The target is 6-carboxy-5,6,7,8-tetrahydropterin synthase from Acidobacteriota: MKAYLTRRYRFSASHRLHCAGMSAEENRAVYGKCNNPHGHGHNYFVEVTVAGQVDAKTGMVCNLADLDAFVNEKIVKRFDFENLNTLPEFAARVPTTENLCVEIYEILQREFHHAEIEKVRMEETMLNAFEYAGGREPRH

The starting binder is a nanobody of 116 residues: QLQLVESGGGLVQAGGSMRLSCAASGTSNIDDYGWHRQAPGKQRELVAKIRDGVPQYDDSVKGRFTISRDNTKNTVYLQMNSLKVEDTAVYYCLASLGPKRYSLYWGQGTQVTVSS

Computed backbone of the complex, before any changes:
Amino acid sequence: MKAYLTRRYRFSASHRLHCAGMSAEENRAVYGKCNNPHGHGHNYFVEVTVAGQVDAKTGMVCNLADLDAFVNEKIVKRFDFENLNTLPEFAARVPTTENLCVEIYEILQREFHHAEIEKVRMEETMLNAFEYAGGREPRH
Amino acid sequence: QLQLVESGGGLVQAGGSMRLSCAASGTSNIDDYGWHRQAPGKQRELVAKIRDGVPQYDDSVKGRFTISRDNTKNTVYLQMNSLKVEDTAVYYCLASLGPKRYSLYWGQGTQVTVSS
């Protein structure tokens, strides 16, 4: 029986949204206040949804401690209080919340093997959420 | 509104020590602190942080710098020992206000200059 588990995490990071292939005027027009040369920061809230068979013995999709340990060590610790612009993951990509969401999904997909990664959902403000499911439609 | 004010920067000889302070005003509920620095011609980079009461350090400063906090004064400190010329930078205090707030805040910075 396939089931789904969602866990919520938090980390803080700074970024500047800037594309080197655009003029200063184009960058200001596209990114607005997020193009501030001094950067700005967010508390990011990350929901990770995993899927798998419910284990007949434990009754669980996966061990919560395994998921939490992985996310805390590989995601939270990697990004927390960092300037995203200095990280290799963003050497060639603008560190938008969309690109960060995709990167987090890709890390999980490559390295977390105890369950299937269904989607990652991120909030950077009260008004905005971003969601990535590997190019599939998210489940309801 | 949260304000973060760094102090304690200045000129110091290589091998010396310096303590930076960052006072937070406008709220009593600061979850976590960090320090960034920006050397001339470089991007801002993480130096140290306290998250959930646990200090963590960039490898370049581990063993030389110590982050600590005094919650009664809403203040975070960076004790910098065995300073090197490469530690010359503007140092910025950062604060996170917890899970119901979306912004990461920082101050205007304090200059640290290490002379040989």

Numbering runs sequentially along each chain, with no antibody scheme. The site spans target strands bearing Arg10, Ser12 and Gly41 to Phe45, and loops bearing Asp80, Phe81 and Glu124 to Met126. The binder lays CDR3 along the strands, while CDR1, CDR2 and the framework gather around target Phe81.

Every structure here, and every gain, loss or tie, is computed rather than measured. Edits are always to the binder, and each mutant is compared with the parent, the best design so far.

## Mutant 1: positions 49 and 96

Asparagine stands in place of both Lys49 and Ser96. The CDR2 lysine forms a salt bridge with target Asp80, the CDR3 serine hydrogen-bonds to target Ser12 and Asn43, and both touch target Phe81. Predicted affinity decreases sharply. No reliable binding arrangement emerges; lost polar contacts may be responsible, but neither edit can be singled out.

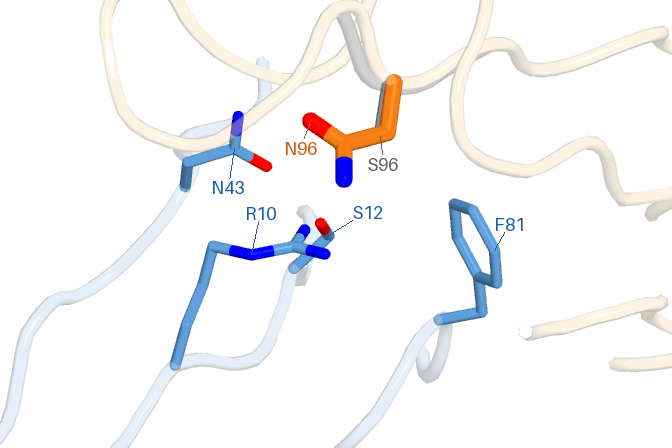
Asparagine in place of Ser96, overlaid on the parent's pose near target Arg10, Ser12, Asn43 and Phe81, with the old side chain gray, the new orange and the target blue. Throughout, dashed lines are the polar contacts of just the one model drawn; the text counts only contacts that most of the models share.

## Mutant 2: position 104

This mutant has tyrosine in place of Leu104, a CDR3 residue lying against target Ser12, Ala13, Gly41, His42 and Phe81. The modelled interaction is essentially unchanged. Tyrosine also reaches target Ser14 but loses a backbone hydrogen bond with Gly41, perhaps an even trade. The parent stays.

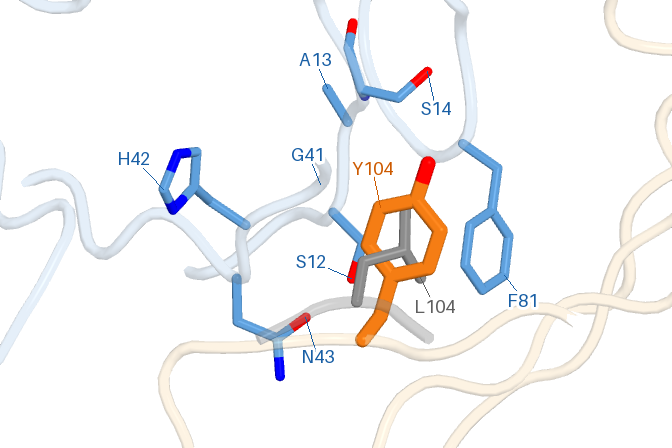
Tyrosine in place of Leu104, near target Ser12, Ser14, Gly41 and Phe81.

## Mutant 3: position 96

Threonine goes in place of Ser96, the hydrogen-bond partner of target Ser12 and Asn43. The mutant comes out behind in the prediction, and its placement is uncertain. Threonine keeps the hydroxyl and adds a methyl group, which suggests that space here is tight.

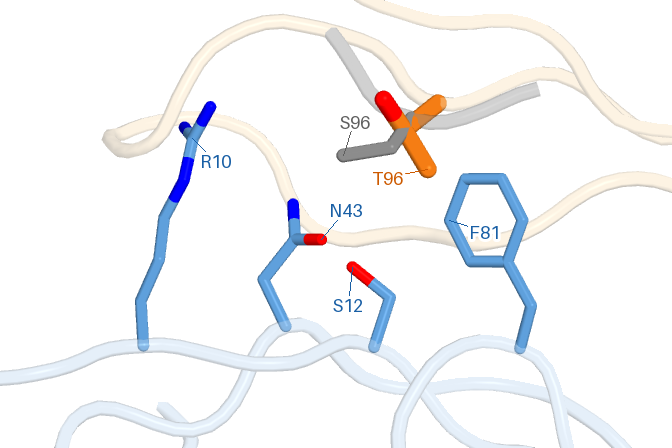
Threonine in place of Ser96, near target Arg10, Ser12, Asn43 and Phe81.

## Mutant 4: positions 34 and 103

The edits are isoleucine in place of Gly34, which grazes target Phe81 from CDR1, and leucine in place of Ser103, which brushes target Gly41 to Asn43. The pair is predicted to destabilize the complex greatly. Crowding is plausible, but there is no dependable structure to check.

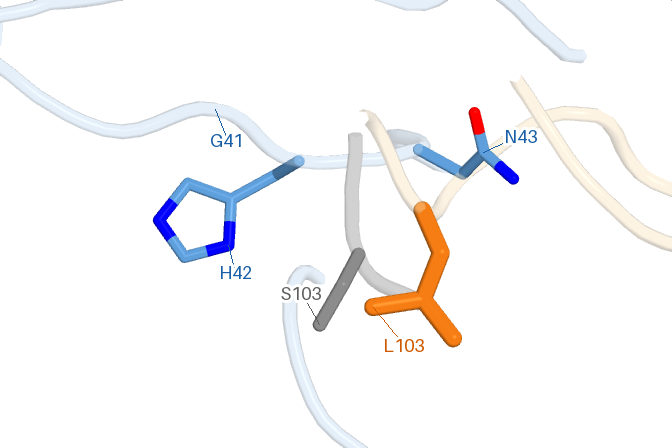
Leucine in place of Ser103, overlaid on the parent's pose beside target Gly41, His42 and Asn43.

## Mutant 5: positions 49 and 104

Alanine in place of Lys49 accompanies histidine in place of Leu104. The lysine pairs with target Asp80, and the leucine sits between the target's strands and Phe81. The modelled interaction gets much weaker, and the new contacts are unresolved. Removing the lysine's contacts, burying a polar ring, or both could be the cause.

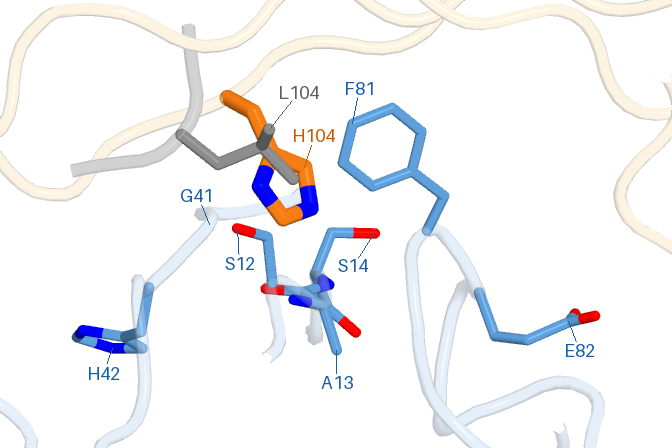
Histidine in place of Leu104, near target Ser12, Gly41, His42 and Phe81.

## Mutant 6: positions 98 and 104

Here threonine stands in place of Gly98, whose backbone hydrogen-bonds to target Asn43, and methionine in place of Leu104, beside target His42 and Phe81. Predicted affinity increases, and this becomes the parent. Threonine hydrogen-bonds to target Arg10 and rests against Asn43, while methionine keeps the leucine's contacts. Either the new bond or methionine's flexible fit might explain the gain.

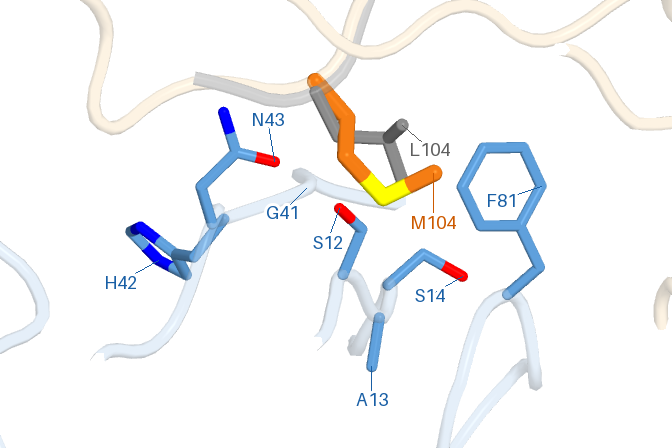
Methionine in place of Leu104, near target Ser12, Ala13, His42 and Phe81.

## Mutant 7: position 52

The edit is isoleucine in place of Asp52, a CDR2 residue in glancing contact with target Arg10. It is predicted to destabilize the complex. Isoleucine finds no lasting partner, so the cost may lie in losing longer-range attraction to the arginine or in disturbing the loop.

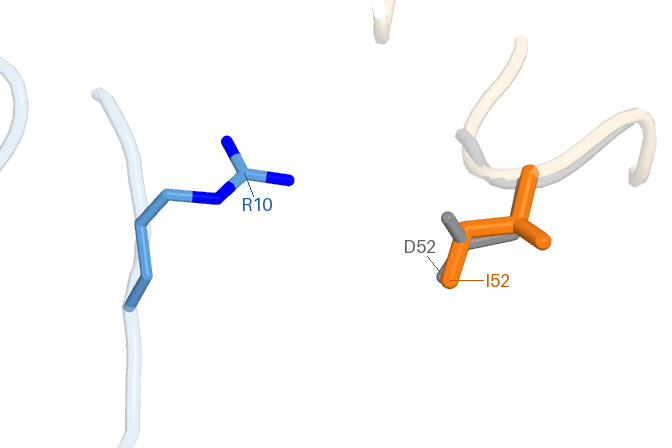
Isoleucine in place of Asp52, near target Arg10.

## Mutant 8: positions 98 and 102

Isoleucine goes in place of Thr98, which bonds to target Arg10, and phenylalanine in place of Tyr102, which bonds to target Glu123 and covers Phe45 and Glu124 to Met126. The prediction is about level, so neither is kept. Both side-chain hydrogen bonds vanish, but the ring still covers the target loop and isoleucine reaches target Phe45. Packing may offset the lost bonds.

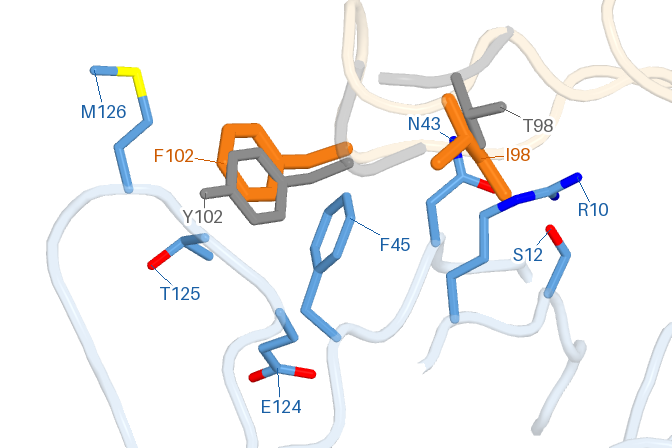
Phenylalanine in place of Tyr102 and isoleucine in place of Thr98, near target Arg10, Phe45 and Glu124 to Met126.

## Mutant 9: position 33

In CDR1, arginine stands in place of Tyr33, which only skims target Phe81. Predicted affinity holds steady, and the parent is retained. Arginine makes equally little contact, which probably explains the tolerance, although nearby binder contacts rearrange.

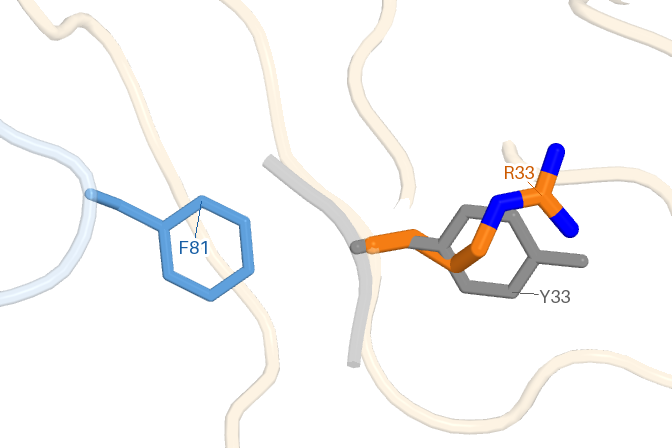
Arginine in place of Tyr33, near target Phe81.

## Mutant 10: positions 101 and 103

This mutant has aspartate in place of Arg101, whose backbone bonds to target Asn43, and lysine in place of Ser103, at the fringe of target Gly41 to Asn43. It comes out ahead in the prediction, and both edits are carried forward.

Neither residue gains a contact. Elsewhere, binder Lys49 trades its salt bridge for a bond to the backbone of target Lys77, and binder Ser96 and Thr98 lose hydrogen bonds. These shifts do not readily explain the gain.

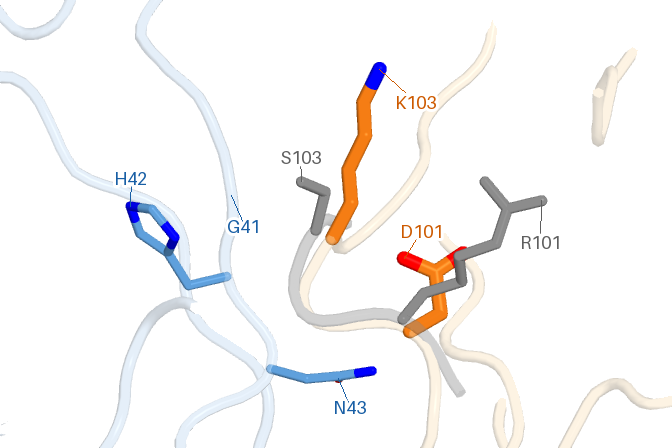
Lysine in place of Ser103 and aspartate in place of Arg101, beside target Gly41, His42 and Asn43.

## Mutant 11: position 32

Glycine goes in place of Asp32, which forms a salt bridge with target Arg10 and touches Phe81, but also lies near the negative target Asp80. The modelled interaction is about as strong as before, so the parent stays. Glycine merely grazes target Phe81; relief from repulsion may balance the lost bridge.

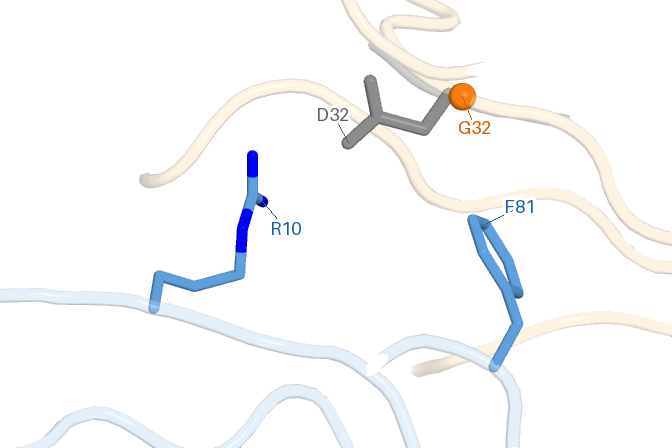
Glycine in place of Asp32, near target Arg10 and Phe81.

## Mutant 12: position 102

The edit is glutamine in place of Tyr102, whose ring spans target Phe45 and Glu123 to Met126. Predicted affinity decreases. Glutamine keeps the backbone pairing with target Asn43 and bonds to the Met126 backbone, but leaves Phe45, Glu123 and Glu124. Since mutant 8 tolerates phenylalanine, the broad ring seems to matter more than the hydroxyl.

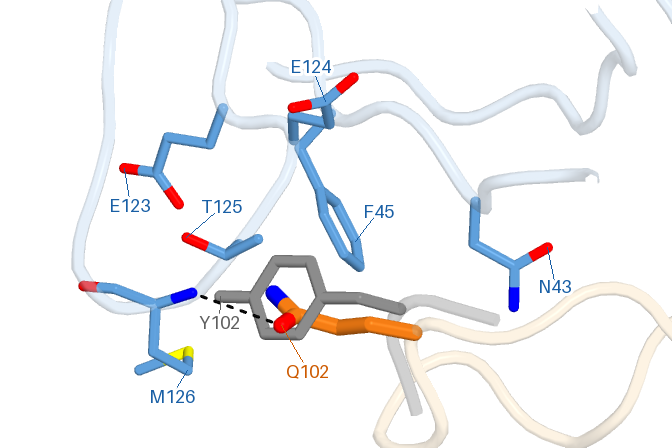
Glutamine in place of Tyr102, near target Asn43, Phe45 and Glu123 to Met126.

## Mutant 13: position 103

Arginine stands in place of Lys103, which lightly touches target Gly41 and Asn43. The two designs roughly tie in the prediction, and lysine remains. Arginine offers the same charge and the same marginal contact, likely making them interchangeable.

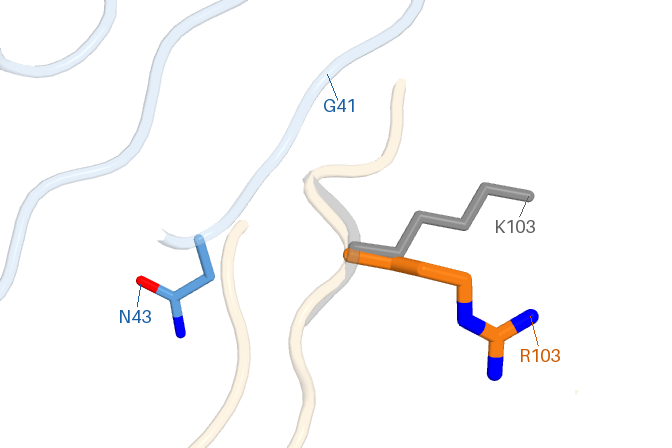
Arginine in place of Lys103, beside target Gly41 and Asn43.

## Mutant 14: positions 96 and 102

Valine in place of Ser96 joins glutamate in place of Tyr102. In this parent the serine bonds to target Arg10 and touches Phe81, while the tyrosine covers target Phe45 and Glu123 to Met126. The mutant comes out far behind in the prediction. Valine meets target Ser12 and Phe81 without hydrogen bonding, and glutamate touches only target Thr125. Branching at 96, loss of the ring and a negative charge near target glutamates could all contribute.

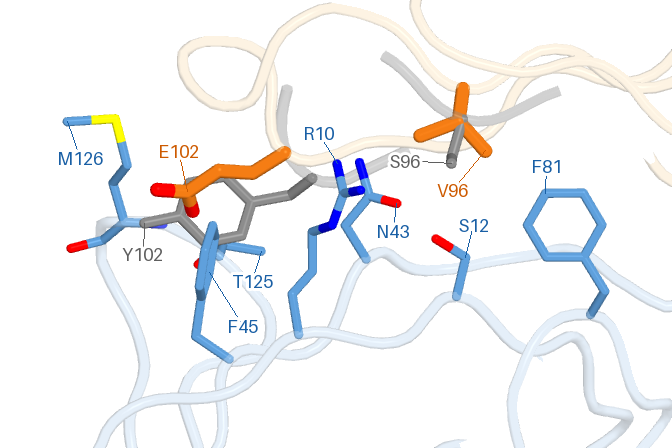
Glutamate in place of Tyr102 and valine in place of Ser96, near target Ser12, Phe45, Phe81 and Thr125.

## Mutant 15: position 98

Glycine returns in place of Thr98, which by now only brushes target Asn43. The modelled interaction gets stronger, giving a new parent. The backbone bond to target Asn43 is restored, perhaps because glycine lets the loop bend more freely. This hints that methionine drives the gain in mutant 6, though the surrounding sequence differs.

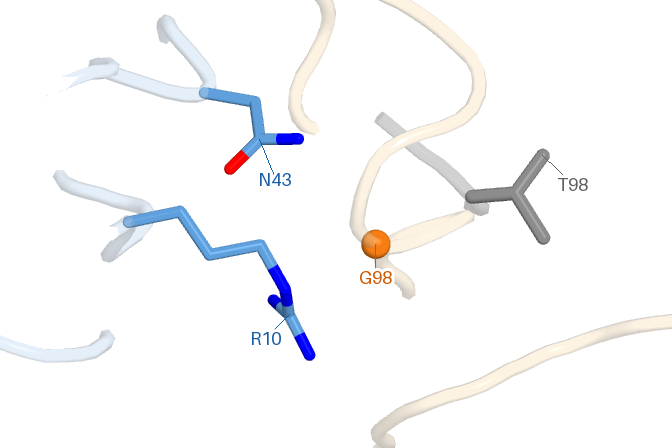
Glycine in place of Thr98, near target Arg10 and Asn43.

## Mutant 16: position 99

This mutant has tryptophan in place of Pro99, a CDR3 residue that scarcely reaches target Arg10 and Phe45. The edit is predicted to stabilize the complex and is kept. Tryptophan lies across target Arg8, Tyr9, Arg10 and Phe45, probably burying surface that proline leaves open.

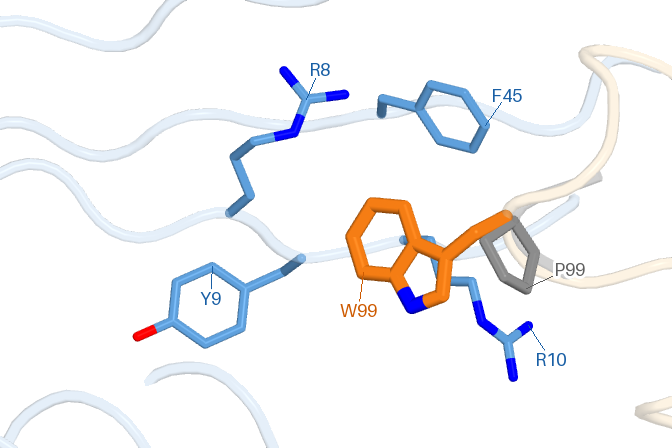
Tryptophan in place of Pro99, near target Arg8, Tyr9, Arg10 and Phe45.

## Mutant 17: positions 98 and 104

Glutamine goes in place of Gly98, the backbone partner of target Asn43, and isoleucine in place of Met104, which contacts target Ser12 to Ser14, Gly41, His42 and Phe81. Predicted affinity decreases steeply. Glutamine keeps the backbone bond and touches target Arg10, while isoleucine retains only target Ser12 and Gly41. Branching near the backbone may fit poorly at 104, but the two effects are not separated.

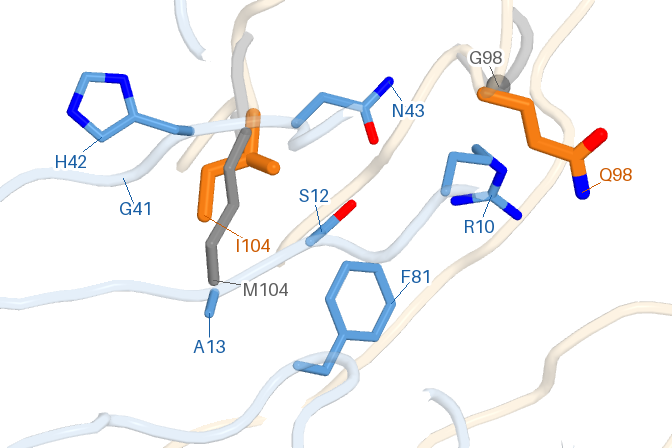
Isoleucine in place of Met104 and glutamine in place of Gly98, near target Arg10, Ser12, Gly41, Asn43 and Phe81.

## The resulting design

Mutant 16 is the best overall, far ahead of the start in the prediction. It differs from the start by Trp99, Asp101, Lys103 and Met104: QLQLVESGGGLVQAGGSMRLSCAASGTSNIDDYGWHRQAPGKQRELVAKIRDGVPQYDDSVKGRFTISRDNTKNTVYLQMNSLKVEDTAVYYCLASLGWKDYKMYWGQGTQVTVSS

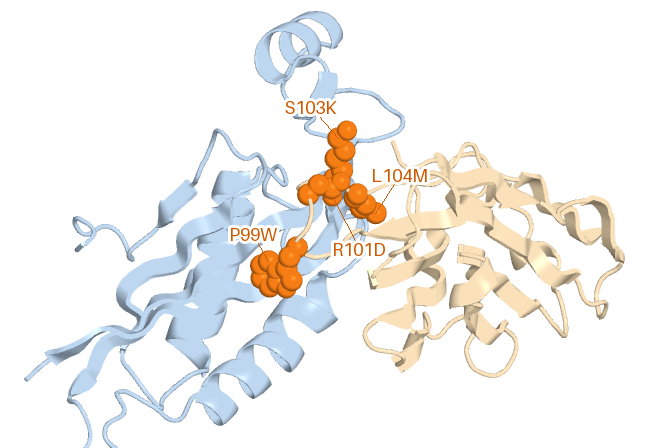
The whole complex, with the target pale blue, the binder pale orange and side chains that differ from the start as orange spheres.

The predictions favor a CDR3 whose backbone bonds to target Asn43 and whose side chains cover the surrounding surface: glycine at 98, tryptophan at 99, an aromatic ring at 102 and an adaptable hydrophobic residue such as methionine at 104. Aspartate at 101 is favored in combination with a positive residue at 103. The leading designs also keep binder Lys49 and Arg51 near target Asp80, binder Asp31 and Asp52 near target Arg10, and binder His36, Leu46 and Leu94 around target Phe81.

Binder positions 32 and 33 tolerate the edits tried. The predictions argue against enlarging Ser96, removing the ring at 102 or making position 52 hydrophobic. On the weaker evidence of paired edits, they also discourage replacing Lys49, adding hydrophobic bulk at 34 and 103, and putting histidine or isoleucine at 104.